# Mutating an antibody Fv against the Clostridium lichenan-specific phosphotransferase enzyme IIA component

Target sequence: MDEINEIEFKLIMHSGNARSYAMEAIKEADKGNFKKANELLSEAKKELLNAQRSHSGIIQDEAAGKKIEITLLLMHSEDHLASSIIVVDLAKEIINIHQKYSKEEN

Starting Fv, with heavy chain (HC) and light chain (LC) each numbered sequentially: VH: QVQLQESGPGLVQPSQSLSITCTVSGFSSTRSADHWVRQSPGKGLEWLGVIYSSGITDYNAAFISRLSISKDNSKSQVFFKMNSLQTNDTAIYFCVRDHVESFSFDYWGQGTLVTVSA VL: DVLMTQTPLSLPVSLGDQASISCRSSQTLKFYGGTTLLEWYLQKPGQSPKLLIYKESERASGVPDRFSGSGSGTDFTLKISRVEAADLGVYYCFQDLQLPLTFGGGTKLEIK

Backbone model:
Amino acid sequence: MDEINEIEFKLIMHSGNARSYAMEAIKEADKGNFKKANELLSEAKKELLNAQRSHSGIIQDEAAGKKIEITLLLMHSEDHLASSIIVVDLAKEIINIHQKYSKEEN
Amino acid sequence: QVQLQESGPGLVQPSQSLSITCTVSGFSSTRSADHWVRQSPGKGLEWLGVIYSSGITDYNAAFISRLSISKDNSKSQVFFKMNSLQTNDTAIYFCVRDHVESFSFDYWGQGTLVTVSA
Amino acid sequence: DVLMTQTPLSLPVSLGDQASISCRSSQTLKFYGGTTLLEWYLQKPGQSPKLLIYKESERASGVPDRFSGSGSGTDFTLKISRVEAADLGVYYCFQDLQLPLTFGGGTKLEIK
């Protein structure tokens, strides 16, 4: 059985990748590399999409009346997804702040 | 310019395996995900699966028992293998690259026709 | 699976006409932040599909502004304001939100 391809592990991995890209994007924006920062933010958003693709099967099953077993691993994976959404949203705002200051100094 | 090109066997007998290689040329990105799509008269366009930059795969559930996607980044190649072919697997098989900005299939290979015939 | 239903299956037109192609999804295609992951592709005879519209209404690079995409809920429309010969072929809608990713059945745009 390949646990790395199970839904919970895919959610954790895609969510983690999204956070990593978002943090890199902030670092590039701090250096003034706004084209690269926005490319990295796009990578982060794509990883959130990949997480959603894996996640939606569980949501559809519950909406159809199937009982979903709640495990600590499932809860952990949902926490990763939720936190990564927040980090990506905040990274977007932090990049905007860096761009605003860059324009005001010039 | 980015190009994708499929290389496959053309003709396959029933119950045999299909292997197709997709070669990516031009400007290559290790962050792209690569998808496989087929087109047949009976079912139109069908998405088969994806391999992400990390090596993680997702497959269409209808094919998961007989489909394997892998890649070799050093050669800019993606590999498609499907077992136990039958005549209704006759189709044009495409490799397709998604892109992070549009979230869409921006680049398609030309497709390779695979005919499954007794 | 998300079912994508296109109408009509065939759309005969005269050059210069407006054309309208419909696509309906069996469930919402909204992603975080409100983005709708609905795409339109054109496949000309003997060619691979080519992206026209992504994220419901965004035109891909090089796509003329006579193509427009729109939608409401699970109903989506591709409009071509003035059909040219280069526009003939089969149009597919596509959802890019849920696995398996799914295409509509196609709409053939052809000359009367």

Nothing here comes from a binding measurement; every structure and outcome is a prediction.

## Trial 1

Which way does predicted binding move with HC F103R and LC L97T?

Result: Downward. HC F103 in CDR-H3 lies against target K45, K46 and L49, and LC L97 in CDR-L3 touches target Q52. The variant cannot be placed reliably, though arginine beside two lysines may be repelled. The starting design remains the current lead.

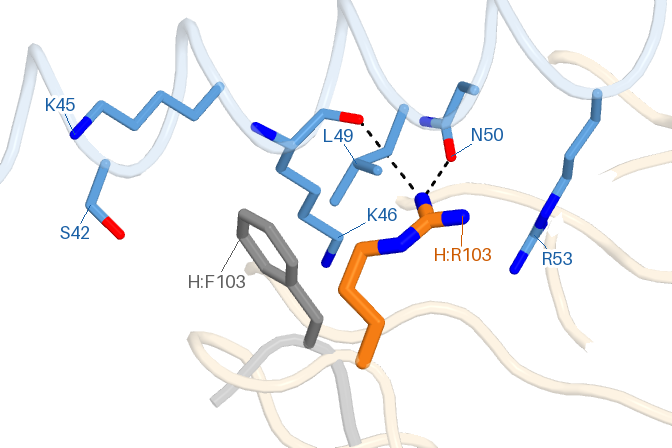
HC F103R near target K45, K46 and L49, with the old side chain gray, the new one orange and target residues blue. Only one of the repeated predictions is pictured each time, with dashes for its possible hydrogen bonds; the discussion ignores those that don't recur across predictions.

## Trial 2

Is the HC Y52L, LC L101E variant expected to grip the target more tightly?

Result: Seemingly not; its grip loosens greatly. HC Y52 in CDR-H2 rests on target H14 and N50, and LC L101 on target R53. An aromatic ring and a nonpolar contact go together, and no dependable pose shows which matters more.

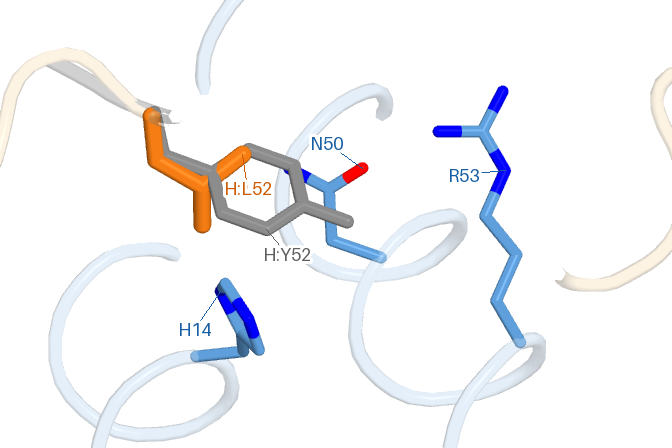
HC Y52L, overlaid on the earlier pose, near target H14, N50 and R53.

## Trial 3

Where do HC T57I and HC D58H leave predicted binding relative to the current lead?

Result: Behind it. HC position 57 keeps its backbone hydrogen bond to target K10. HC H58 still touches that lysine and adds hydrogen bonds to target H14 and S54, but loses the aspartate's salt bridge. The charge pairing may be worth more than the new bonds.

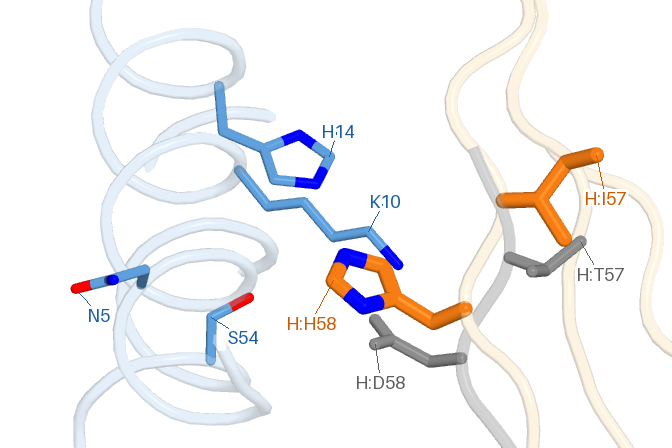
HC T57I and D58H near target K10, H14 and S54.

## Trial 4

True or false: HC Y52S with HC I56M strengthens predicted binding.

Result: False; it weakens. The small serine loses the tyrosine's contacts with target H14 and N50. HC M56 keeps the isoleucine's contacts with target K10 and M13 and reaches H14, apparently without making up for the missing ring.

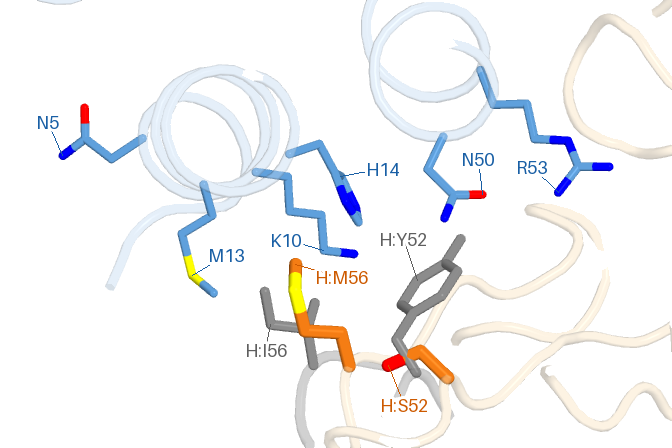
HC Y52S and I56M near target K10, M13, H14 and N50.

## Trial 5

In which direction do HC R31H and LC L97Y shift predicted binding?

Result: Neither, to any clear degree. HC R31 in CDR-H1 leans on target E43, whereas histidine only grazes E43 and Y21. LC Y97 keeps the contact with target Q52 and adds a hydrogen bond from its own backbone. The effects may be small or may cancel, and neither mutation is kept.

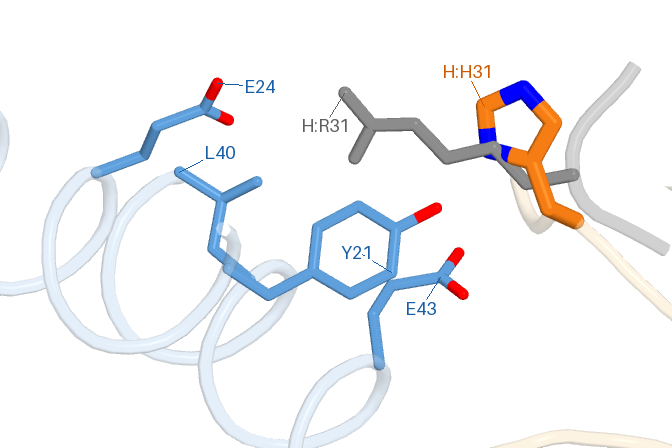
HC R31H near target Y21 and E43.

## Trial 6

Do LC F31Y and LC L97E tighten the modelled hold on the target?

Result: Seemingly not; it slackens. LC F31 in CDR-L1 covers target L48, L49 and Q52. Tyrosine bonds to the backbone of target K45 but retains only L49 of those three, while LC E97 leaves target Q52 and merely brushes R53. Reduced nonpolar packing is a plausible cause.

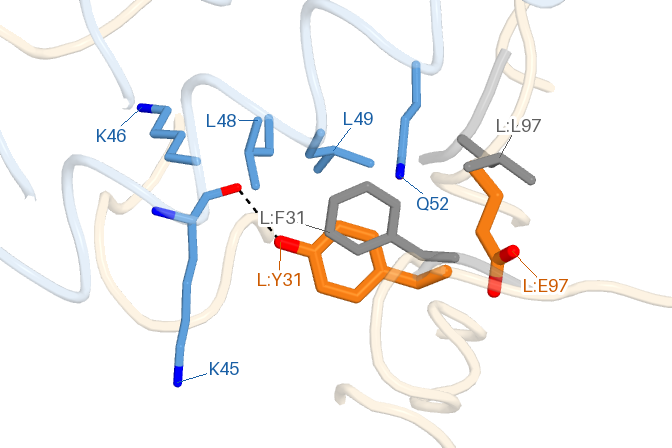
LC F31Y and L97E near target K45, L48, L49 and Q52.

## Trial 7

How does the HC I56M, LC F31V variant compare with the current lead in predicted binding?

Result: It trails. Valine is probably too short to span target L48, L49 and Q52 as phenylalanine does, and methionine alters the contact with target K10 and M13. The modelled placement is too uncertain to confirm either effect.

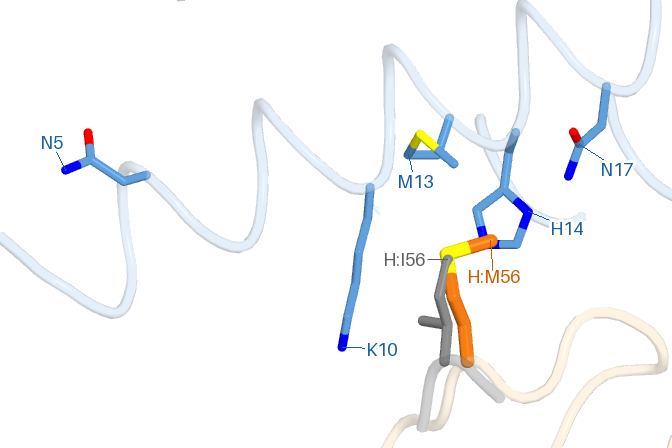
HC I56M near target K10, M13 and H14.

## Trial 8

True or false: HC I56K with HC D98F improves predicted binding.

Result: False; it becomes much weaker. No trustworthy pose emerges, but both mutations look electrostatically unfavorable. One puts a positive charge beside target K10, and the other removes the CDR-H3 carboxylate that pairs with target K46.

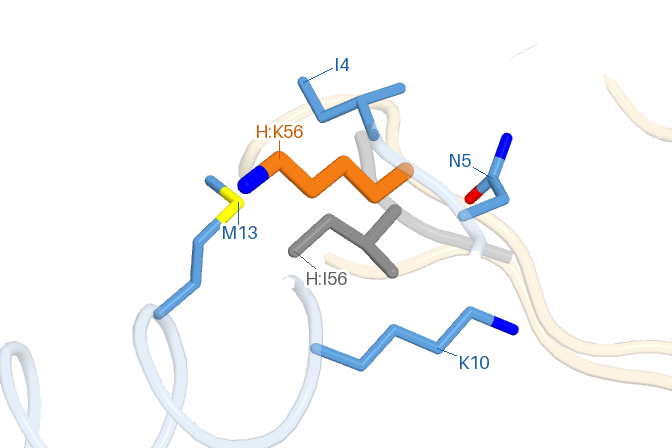
HC I56K, overlaid on the earlier pose, near target K10 and M13.

## Trial 9

Does predicted binding rise or fall with HC T57S and LC L97T?

Result: It stays about level, and the current lead stands. HC S57 preserves the backbone bond to target K10, while LC T97 only skims target Q52, R53 and S56. Since LC L97T is tolerated here, HC F103R is the likelier problem in trial 1.

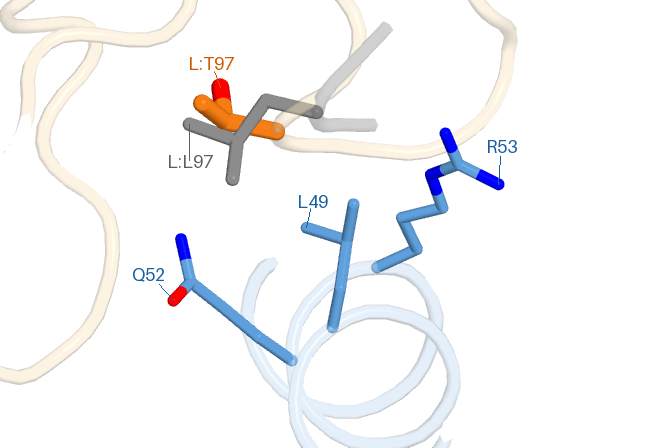
LC L97T near target Q52 and R53.

## Trial 10

Is the HC F103W, LC Y32R variant predicted to hold the target more firmly?

Result: Seemingly yes. Tryptophan keeps the contacts with target K45, K46 and L49 and, having a ring NH, can add a hydrogen bond to target S42. LC R32 trades the tyrosine's contact with target I85 for a salt bridge to target D89. Nearby, HC V100 and E101 gain contacts with target S42 and E39, respectively. Either mutation could be responsible, and both enter the current lead.

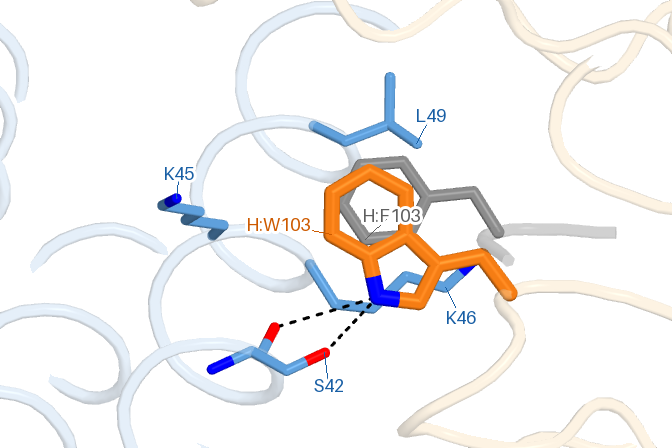
HC F103W near target S42, K45, K46 and L49.

## Trial 11

Where does predicted binding stand with HC R31E and HC Y52F?

Result: Behind the current lead. HC R31 now rests on target Y21, while glutamate finds no stable partner, perhaps repelled by target E43. HC F52 keeps the contacts with target H14 and N50, although losing the hydroxyl could also have a cost.

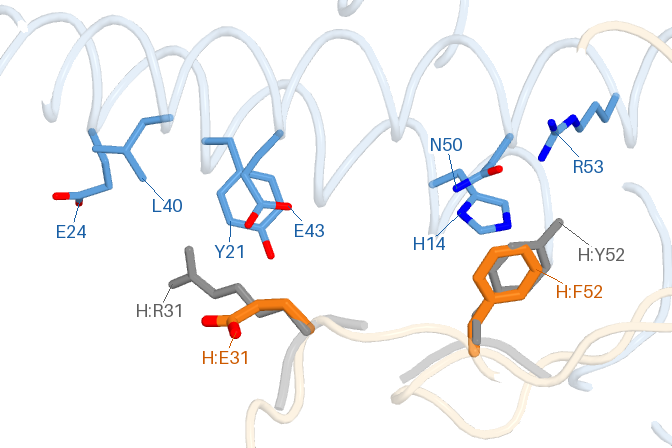
HC R31E and Y52F near target H14, Y21, E43 and N50.

## Trial 12

True or false: HC D98E with LC D96T strengthens predicted binding.

Result: True; it improves. One carbon longer than aspartate, HC E98 forms salt bridges with both target K46 and R53. LC T96 gives up its predecessor's salt bridge to R53 but keeps the backbone hydrogen bond. The arginine thus changes acidic partners, and the mutations may work as a pair. Both join the current lead.

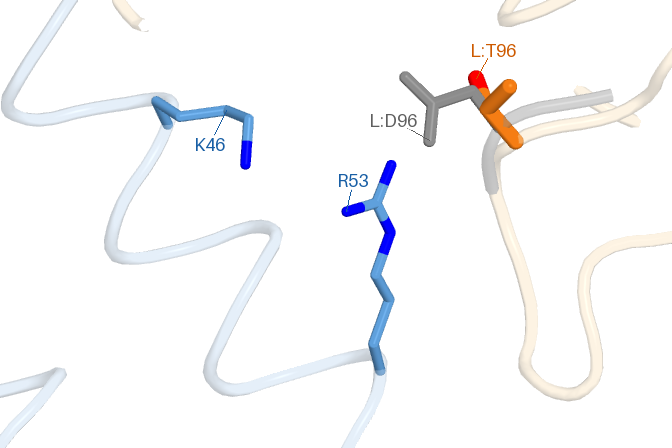
LC D96T near target K46 and R53.

## Trial 13

Which direction does predicted binding take with HC Y52L and LC L99A?

Result: Sharply downward. The ring against target H14 and N50 is gone, and alanine trims the leucine that lies along target R53. The pose is unresolved. As in trial 2, HC Y52L accompanies the loss of a leucine beside R53, so their effects cannot be separated.

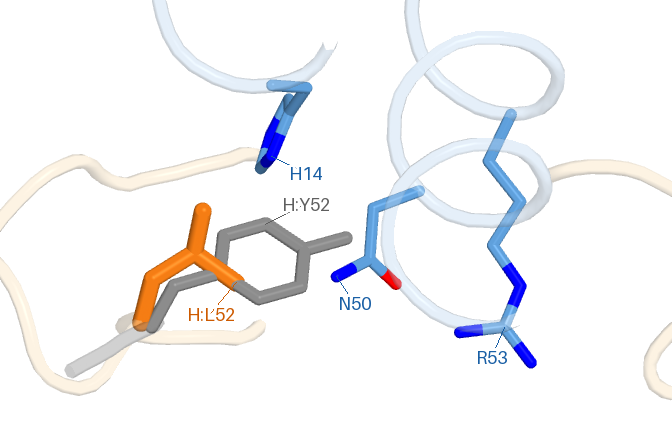
HC Y52L, superimposed on the earlier pose, beside target H14, N50 and R53.

## Trial 14

Do HC S54E and HC I56V give a tighter predicted grip?

Result: Seemingly not; it stays similar. HC S54 has no lasting contact, whereas glutamate touches target M13 and hydrogen-bonds to N17. HC V56 retains target K10 and M13 and adds I4 and F9. The extra contacts bring no evident gain, and neither mutation is kept.

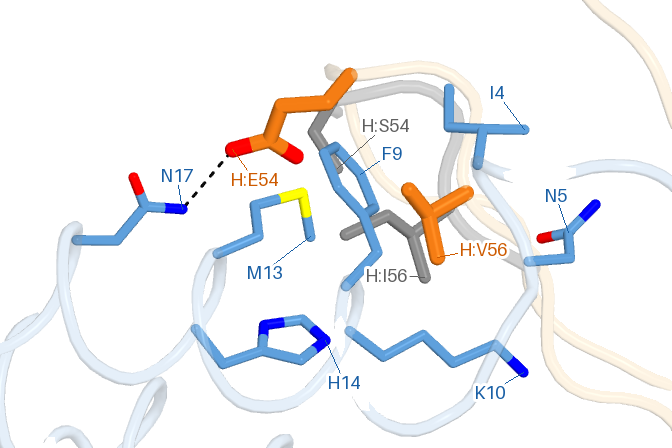
HC S54E and I56V near target F9, K10, M13 and N17.

## Trial 15

How does the HC W103F, LC T35V variant stand against the current lead in predicted binding?

Result: Behind it. Phenylalanine still lies against target K45, K46 and L49 but loses the hydrogen bonds to target S42, and HC E101 loses its contacts with target E39 and S42. LC position 35 has no persistent contact either way, which points to the loss of tryptophan, though an indirect effect of valine remains possible.

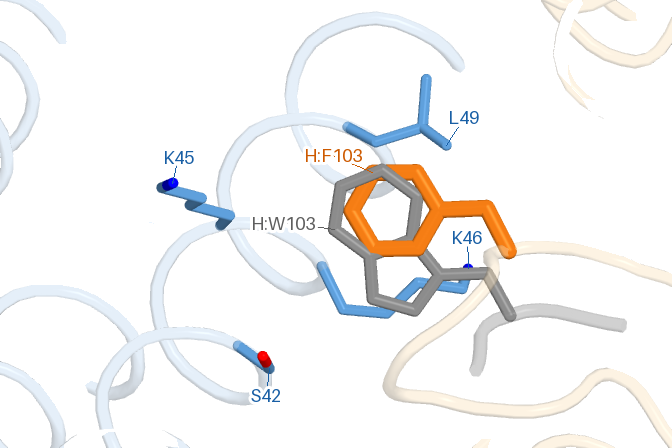
HC W103F near target S42, K45, K46 and L49.

## Trial 16

True or false: HC E98Y with LC Q98D improves predicted binding.

Result: False; it drops steeply. Tyrosine cannot form the glutamate's salt bridges to target K46 and R53, while LC Q98 makes only glancing contact with target S56 and Q60. No reliable pose is found, but trial 8 also fares very poorly with an aromatic replacing this HC acid.

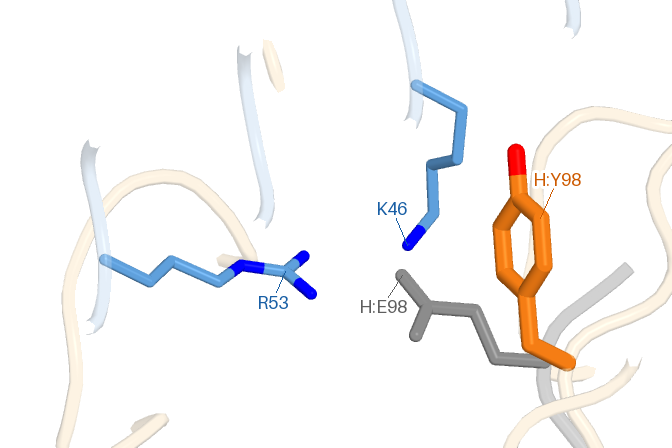
HC E98Y, overlaid on the earlier pose, near target K46 and R53.

## The final design

The best design is the trial 12 variant, carrying HC D98E, HC F103W, LC Y32R and LC D96T. It is predicted to bind far better than the start, with a confidently modelled interface.

Final sequence: VH: QVQLQESGPGLVQPSQSLSITCTVSGFSSTRSADHWVRQSPGKGLEWLGVIYSSGITDYNAAFISRLSISKDNSKSQVFFKMNSLQTNDTAIYFCVREHVESWSFDYWGQGTLVTVSA VL: DVLMTQTPLSLPVSLGDQASISCRSSQTLKFRGGTTLLEWYLQKPGQSPKLLIYKESERASGVPDRFSGSGSGTDFTLKISRVEAADLGVYYCFQTLQLPLTFGGGTKLEIK

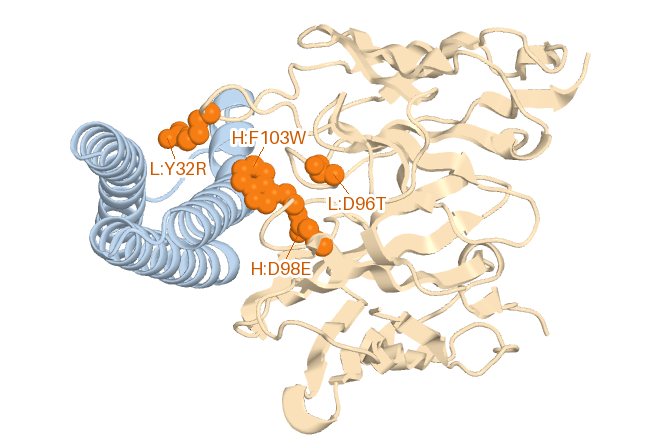
The final complex, with the target pale blue, the binder pale orange and the mutated side chains as orange spheres.

## What the target wants

The predictions favor acids facing the target's basic residues: HC D58 at target K10, and HC E98 between target K46 and R53, alongside LC T96. They also favor aromatic rings on the helical surface: HC W103 bonding to target S42 while covering K45, K46 and L49, HC Y52 at target H14 and N50, and LC F31 at target L48, L49 and Q52.

Supporting contacts come from HC R31 at target Y21 and E43, HC I56 at target K10 and M13, and LC L99 at target R53. LC R32 rests on target I85 in the final model, so its earlier salt bridge is uncertain. HC position 57 and LC position 97 tolerate some substitutions.

Because mutations come in pairs, individual effects remain inferences. Still, the predictions argue against shrinking the interface aromatics, removing the HC 58 or 98 acids, and placing like charges beside target K10, E43 or K46.